The target is the CRISPR-associated endonuclease Cas2 from a Candidatus Aenigmatarchaeota archaeon.

Target sequence: MYLIIFQLGSDSSAMKLKINRKLNKIGARMIQKSVWTHESAQKLIEIASFIRARGGKAMVLEANVVYE

Starting nanobody sequence: QVQLQESGGGLVQAGGSLRLSCAASGHSITKYTIGWFRQAPGKEREFVGAINSLGGSTSYADSVKDRFTISRDNAKNTVYLEMNNLKPEDTAVYYCAALYLYSVVSSDEKDYDYWGQGTQVTVSS

Predicted structure:
């Protein structure tokens, strides 16, 4: 299971909508603000690349749930 | 970032064929799914078809299925729309669009990030 974690600058409302649309399109699930999970690292990396191309910060992590 | 320019439109008689090109510059099309849309006079823009960056996933509107084919040439940074057996109802301005999400296709124009200026296709009866 993989996570995307991202951070946007100020005045990012339009950018947030685009990112959310893309995350929903691939079937990602939100864990919390700016933290989403998906089974495909490749698809999350595509979105991370989109964010970085627009001046945001993003990373994709491989993660296993240890405690819920 | 990516700039798209359609070409190859024109006047063609019903039953004829035409190939449109969507040439990209500024960025490689390998980062994008490319979609084709069209807008006839007085109508809303509608989906024609799309091809992902991997070239293995294509989607077509029912009205053009089996008549239109989308292909890509990454070396030329170009996507093609091959239109066969054209009908007067295919008359429209044709647009290509780029979605910065290269492993999926979409028929929803709201998903696309960048748009070309369009090229006119006119099919005479």
């Amino acid at each position: 299971m993989y996570l995307i974690i991202f951070q946007l600058g100020s005045d990012s409302s339009a950018m947030k909508l685009k990112i959310n649309r893309k995350l929903n399109k691939i079937g990602a699930r939100m864990i919390q603000k700016s933290v989403w999970t998906h089974e495909s690292a490749q698809k999350l990396i595509e979105i991370a690349s989109f964010i970085r191309a627009r001046g945001g910060k993003a990373m994709v992590l491989e993660a296993n749930v240890v405690y819920e | 970032q990516v700039q798209l320019q359609e070409s190859g439109g024109g006047l063609v008689q019903a039953g004829g064929s035409l190939r449109l090109s969507c040439a990209a510059s500024g960025h490689s099309i390998t980062k994008y799914t490319i979609g084709w849309f069209r807008q006839a006079p007085g109508k809303e823009r509608e989906f024609v078809g799309a091809i992902n960056s991997l070239g293995g996933s294509t989607s077509y509107a029912d009205s053009v299925k089996d008549r239109f084919t989308i292909s890509r040439d990454n070396a030329k940074n170009t996507v093609y729309l091959e239109m066969n057996n054209l009908k007067p109802e295919d008359t429209a301005v044709y647009y290509c669009a780029a979605l910065y999400l290269y492993s999926v296709v979409s028929s929803d124009e709201k998903d696309y990030d960048y748009w070309g200026q369009g090229t006119q296709v006119t099919v005479s009866s």

All structures and effects on binding described here are computer predictions, not measurements.

The first design carries Asp113Asn in the nanobody's CDR3 (residues are numbered sequentially along each chain). Computed binding goes down. In the starting nanobody, which serves as the reference, Asp113 forms salt bridges with the target's Lys18 and Lys22. Asparagine has nearly the same shape but no charge, and the mutant cannot be placed on the target with confidence, which suggests that the charge matters. Asp113 stays.

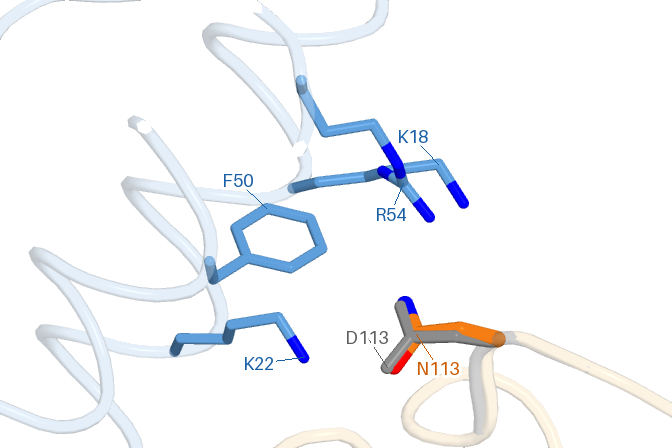
Asp113Asn laid onto the reference pose, with the old side chain in gray, the new one in orange and target residues Lys18, Lys22, Phe50 and Arg54 in blue. Dashes in these pictures mark polar contacts in a single prediction; the text goes by what most predictions agree on, which may be fewer bonds.

Val105Ile, also in CDR3, is predicted to boost binding. Valine only grazes the target's Lys25, and the slightly larger isoleucine does the same, while the nanobody's Lys110 loses its packing against target Arg21. These contacts do not explain the gain. The Ile105 design becomes the reference.

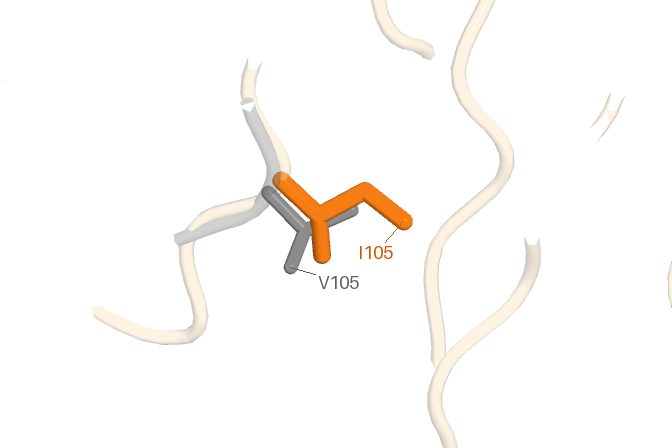
Val105Ile, with no target residue near enough to be drawn.

With Asp113Thr, predicted affinity is much lower. In the current reference, the aspartate pairs with the target's Lys22. Threonine can form hydrogen bonds but cannot balance a lysine's charge, and no reliable binding pose emerges. As with asparagine, the missing carboxylate is the likely cause, and the mutation is dropped.

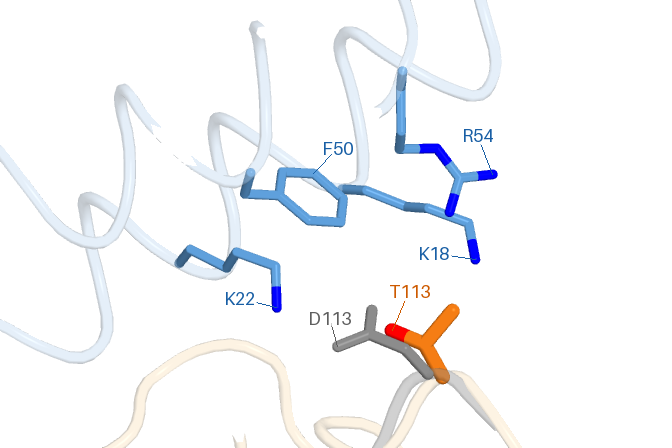
Asp113Thr superimposed on the reference pose, near target Lys18, Lys22, Phe50 and Arg54.

The neighboring CDR3 mutation Tyr114Asn leaves computed binding about the same. Tyrosine hydrogen-bonds to the target's Arg54, whereas the shorter asparagine hardly reaches it. The nanobody's Tyr100 also stops packing against target Ala53. Neither contact appears to contribute much here, but with nothing gained, the reference is unchanged.

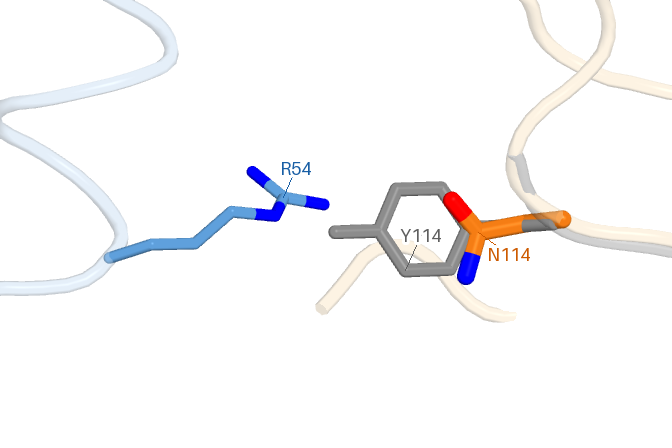
Tyr114Asn beside the target's Arg54.

Leu101Gly removes a CDR3 side chain altogether, and computed binding goes down sharply. Leucine rests against Ile26 and Glu46, which lie on helices of the target. Glycine offers nothing to fill that space and makes the loop more flexible, and either effect could explain why the pose becomes uncertain. Leu101 is retained.

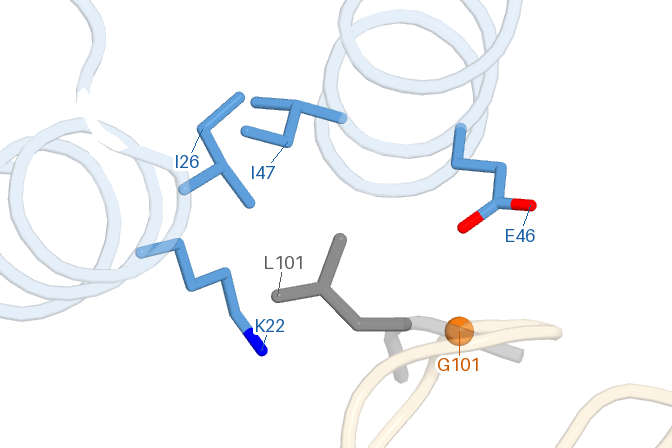
Leu101Gly among target residues Lys22, Ile26, Glu46 and Ile47.

Asp113Tyr is predicted to diminish binding greatly. A bulky, neutral ring replaces the acid that pairs with target Lys22, and the modelled complex is no longer dependable. Asparagine, threonine and tyrosine differ widely in size and shape, yet all fall short of aspartate, so their shared lack of negative charge is the simplest explanation. The reference keeps Asp113.

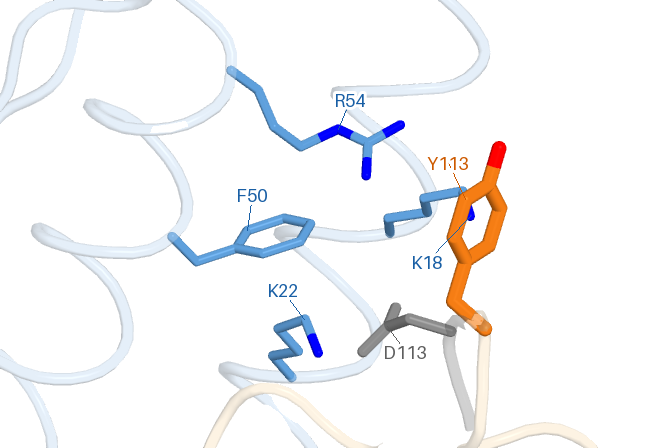
Asp113Tyr overlaid on the reference pose, with target Lys18, Lys22, Phe50 and Arg54.

For Tyr114Leu, predicted affinity is essentially unchanged. The hydrogen bond to target Arg54 disappears, leucine makes no lasting contact in its place, and the nanobody's Tyr100 again comes away from target Ala53. Since a polar and a nonpolar replacement are both tolerated, this tyrosine seems dispensable. The mutation is not carried forward.

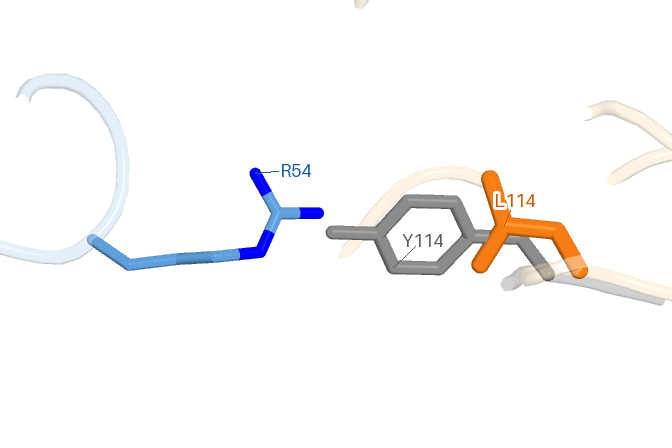
Tyr114Leu next to the target's Arg54.

The next design combines Tyr100Phe and Tyr114Glu in CDR3, and computed binding goes up. Phe100 gives up the tyrosine's hydrogen bond to target Ser49 but keeps the ring packed against Ser49, Phe50 and Ala53, a largely nonpolar patch. Glu114 turns the hydrogen bond with target Arg54 into a salt bridge. Elsewhere, the nanobody's Tyr102 gains a hydrogen bond to target Gln42, its Lys110 packs against target Arg21 again, and its Leu101 loses contact with target Ile26.

An acid facing an arginine could offer what the neutral replacements at position 114 do not, but neither mutation is tested alone, so the credit cannot be assigned. Both enter the new reference.

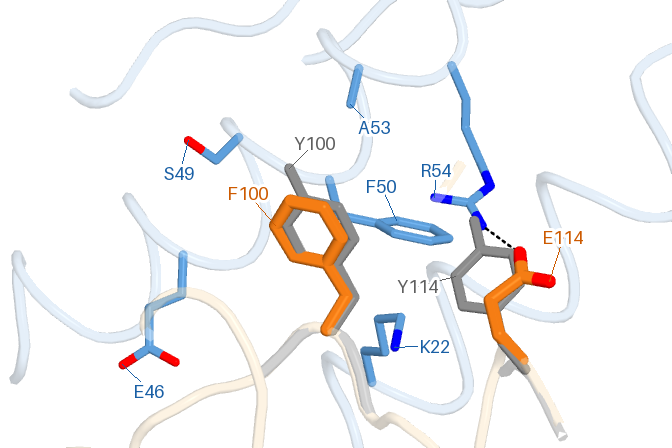
Tyr100Phe and Tyr114Glu, shown with target Lys22, Glu46, Ser49, Phe50, Ala53 and Arg54.

Predicted affinity is far lower with Leu101Trp. In the updated reference, leucine nestles against the target's Lys22 and Ile47, whereas the tryptophan design has no convincing pose. Tryptophan is hydrophobic too, but its broad, rigid rings are probably too large for this space. Leucine remains.

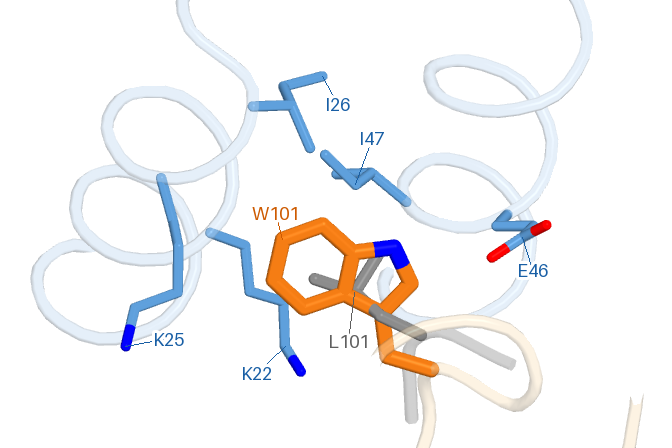
Leu101Trp surrounded by target Lys22, Lys25, Ile26, Glu46 and Ile47.

Leu101Tyr places a smaller aromatic side chain at the same position, and computed binding goes down steeply. Leucine's packing against target Lys22 and Ile47 again gives way to an uncertain pose. Taken with glycine and tryptophan, this suggests a site that needs filling but has little room for a ring. The reference stands.

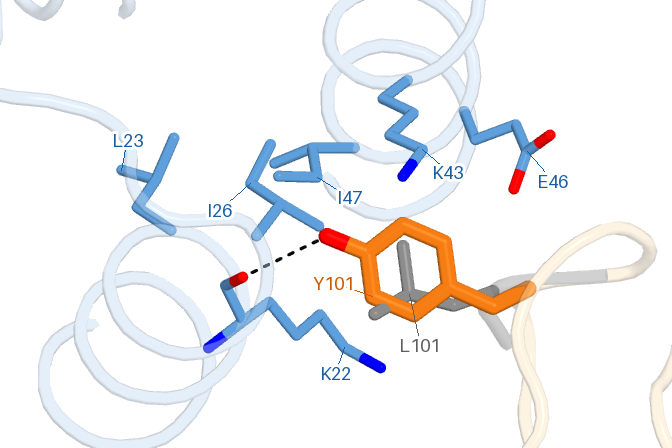
Leu101Tyr with target Lys22, Leu23, Ile26, Lys43, Glu46 and Ile47.

One residue along CDR3, Tyr102Trp is predicted to boost binding substantially. Tyrosine hydrogen-bonds to target Gln42, packs against target Glu46 and forms a backbone hydrogen bond with that glutamate. Tryptophan loses the Gln42 bond, preserves the Glu46 contacts and extends its packing to target Ser49.

Other parts of the nanobody adjust as well. Gln1 in the framework packs against target Arg54, Lys31 in CDR1 hydrogen-bonds to target Ser49, and Phe100 gains a backbone hydrogen bond with target Lys22, while Lys110 leaves target Arg21. The larger ring system plausibly covers more of the helix and helps seat the loop. This design becomes the reference.

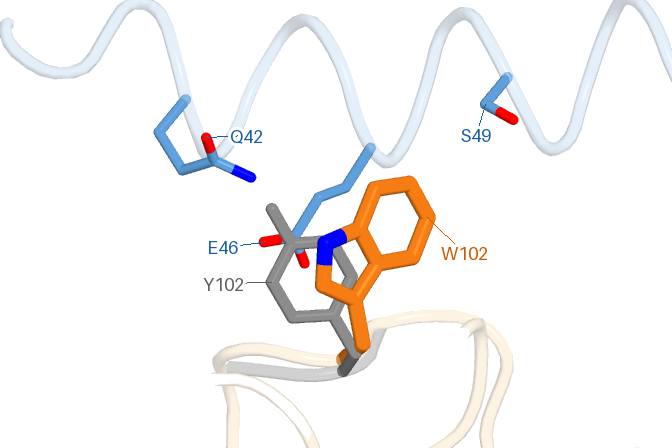
Tyr102Trp alongside target Gln42, Glu46 and Ser49.

Asp111Gln, further along CDR3, makes computed binding go down by a wide margin. Aspartate forms salt bridges with the target's Arg21 and Lys25 and also packs against Lys25. Glutamine packs against both and hydrogen-bonds to the backbone of Arg21, but it cannot pair with their charges.

The nanobody's Ile105 gains a backbone hydrogen bond with target Lys25, and its Lys110 returns to target Arg21. Meanwhile, the hydrogen bonds from its Lys31, Phe100 and Ser106 to target Ser49, Lys22 and Lys25, respectively, are lost. The new neutral contacts apparently cannot make up for the salt bridges and these bonds, so Asp111 is kept.

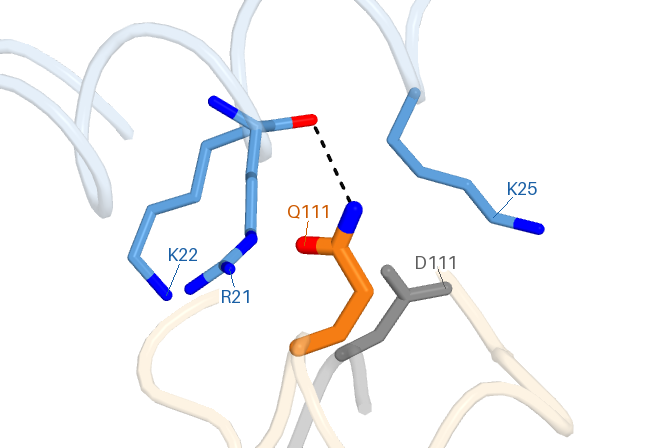
Asp111Gln facing target Arg21, Lys22 and Lys25.

With Trp102Phe, predicted affinity is markedly lower. Phenylalanine keeps the backbone hydrogen bond and packing with target Glu46 but no longer reaches target Ser49. The nanobody's Lys31 also loses its hydrogen bond to Ser49, although its Leu101 regains contact with target Ile26. Both phenylalanine and tyrosine trail tryptophan here, which points to the reach of the larger side chain as the useful feature. Trp102 stays.

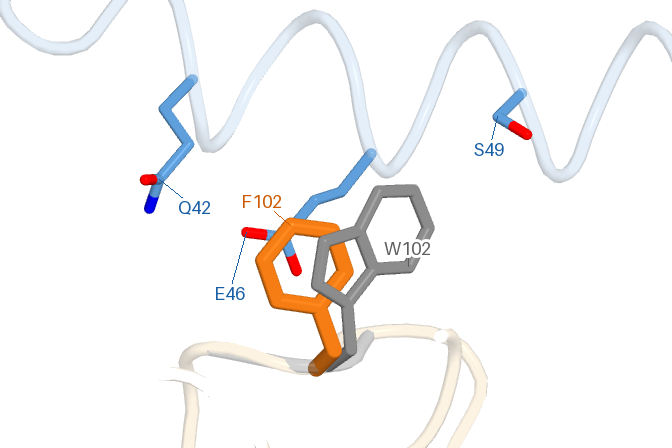
Trp102Phe with target Gln42, Glu46 and Ser49.

Leu101Glu is predicted to diminish binding severely. Leucine now packs against the target's Lys22, Glu46 and Ile47, and its replacement leaves no trustworthy pose. Although a lysine is nearby, glutamate would bring its charge up against a nonpolar isoleucine and another acid. The site thus seems selective for hydrophobic character as well as size, and leucine is kept.

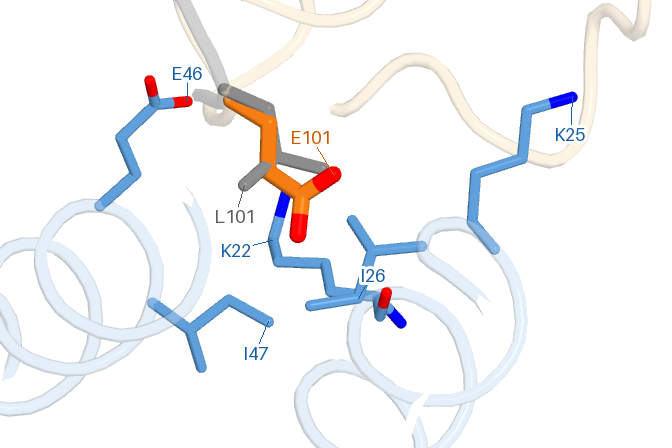
Leu101Glu placed on the reference pose, among target Lys22, Lys25, Ile26, Glu46 and Ile47.

Computed binding holds about level with Lys110Arg in CDR3. Lysine only brushes the target's Arg21, and arginine brings its own positive charge close to that residue. Like charges would be expected to repel, but this peripheral position may be exposed enough for solvent to soften the effect. The reference keeps Lys110.

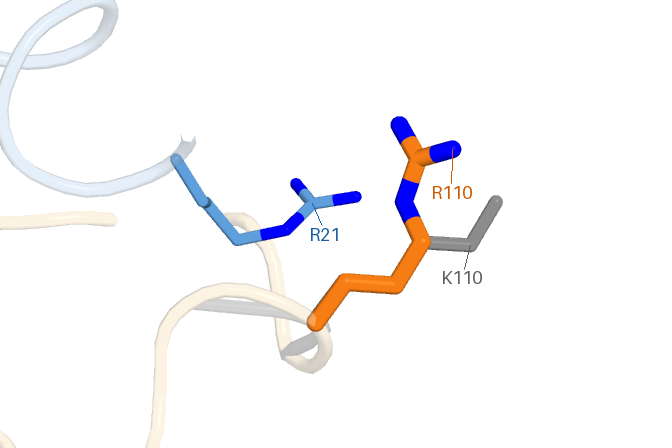
Lys110Arg near the target's Arg21.

Another CDR3 design pairs Ser106Tyr with Asp111Glu, and predicted affinity is much lower. In the reference, Ser106 hydrogen-bonds to target Lys25, while Asp111 packs against that lysine and forms salt bridges with it and target Arg21. The double mutant has no well-defined pose. Tyrosine may crowd the site, or glutamate may hold the same charge at the wrong distance, but this design cannot separate the possibilities. Neither mutation is adopted.

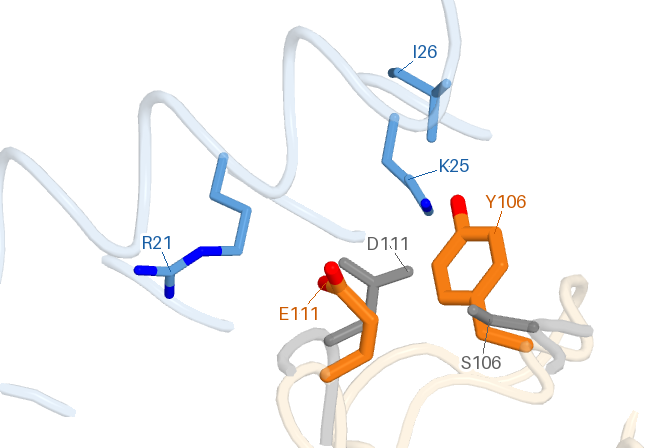
Ser106Tyr and Asp111Glu beside target Arg21, Lys25 and Ile26.

Ser103Asp, also in CDR3, is predicted to diminish binding strongly. Serine hydrogen-bonds to the target's Glu46 through both its backbone and its side chain. Aspartate replaces the donating hydroxyl with a negative charge facing another acid, and the pose becomes unreliable, probably through repulsion and the loss of that donor. Ser103 is retained.

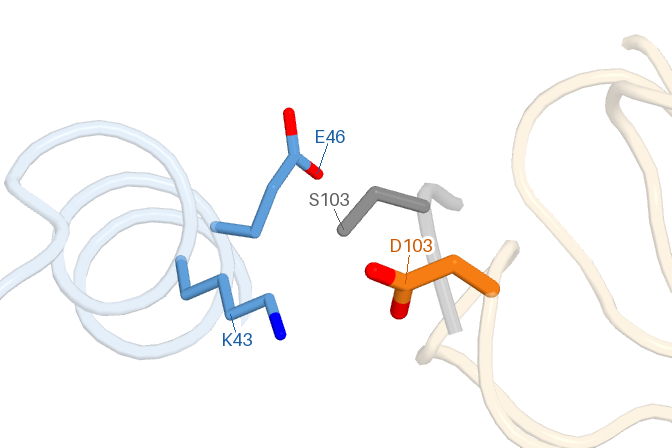
Ser103Asp next to target Lys43 and Glu46.

The best design overall carries Tyr100Phe, Tyr102Trp, Val105Ile and Tyr114Glu. Its predicted affinity is far higher than that of the starting nanobody, and its interface is modelled with confidence.

Final nanobody sequence: QVQLQESGGGLVQAGGSLRLSCAASGHSITKYTIGWFRQAPGKEREFVGAINSLGGSTSYADSVKDRFTISRDNAKNTVYLEMNNLKPEDTAVYYCAALFLWSVISSDEKDYDEWGQGTQVTVSS

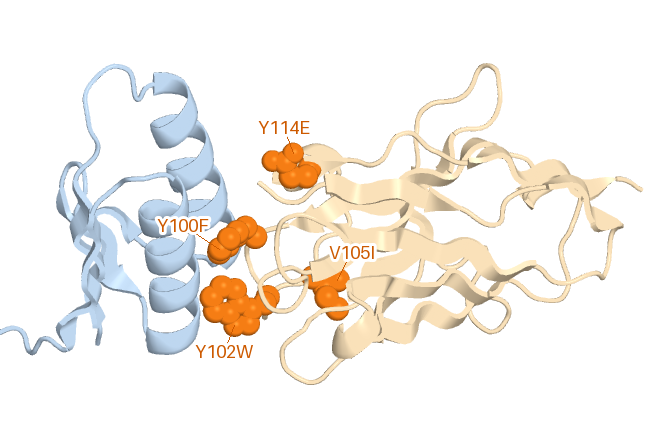
The whole final complex, with the target in pale blue, the nanobody in pale orange and the side chains that differ from the start as orange spheres.

Against this helical face of Cas2, the predictions favor a CDR3 that combines closely fitted packing with well-placed acids. Nanobody position 101 suits leucine, a medium-sized aliphatic side chain lying against target Lys22, Glu46 and Ile47. Position 102 does best with tryptophan, which spans target Glu46 and Ser49, and position 103 suits a small hydrogen-bond donor, serine, facing Glu46. Aspartates at 111 and 113 meet the target's basic residues, the former pairing with Arg21 and Lys25 and the latter with Lys22.

Phe100 on target Ser49, Phe50 and Ala53 and Glu114 opposite target Arg54 are favored as a pair. Ile105 is also preferred, though no contact accounts for it. In the final model, the nanobody's Val104 and Ser106 add support at target Lys25, while its Gln1, Lys31 and CDR2 residue Leu54 touch target Arg54, Ser49 and Gln42, respectively.

The predictions argue against neutralizing position 111 or 113, putting glycine, a large aromatic or an acid at 101, shrinking the ring at 102, or changing Ser106 to tyrosine together with Asp111 to glutamate. Negative charge is favored where it faces the target's lysines and arginines, and is best avoided at 101 and 103, next to its Glu46.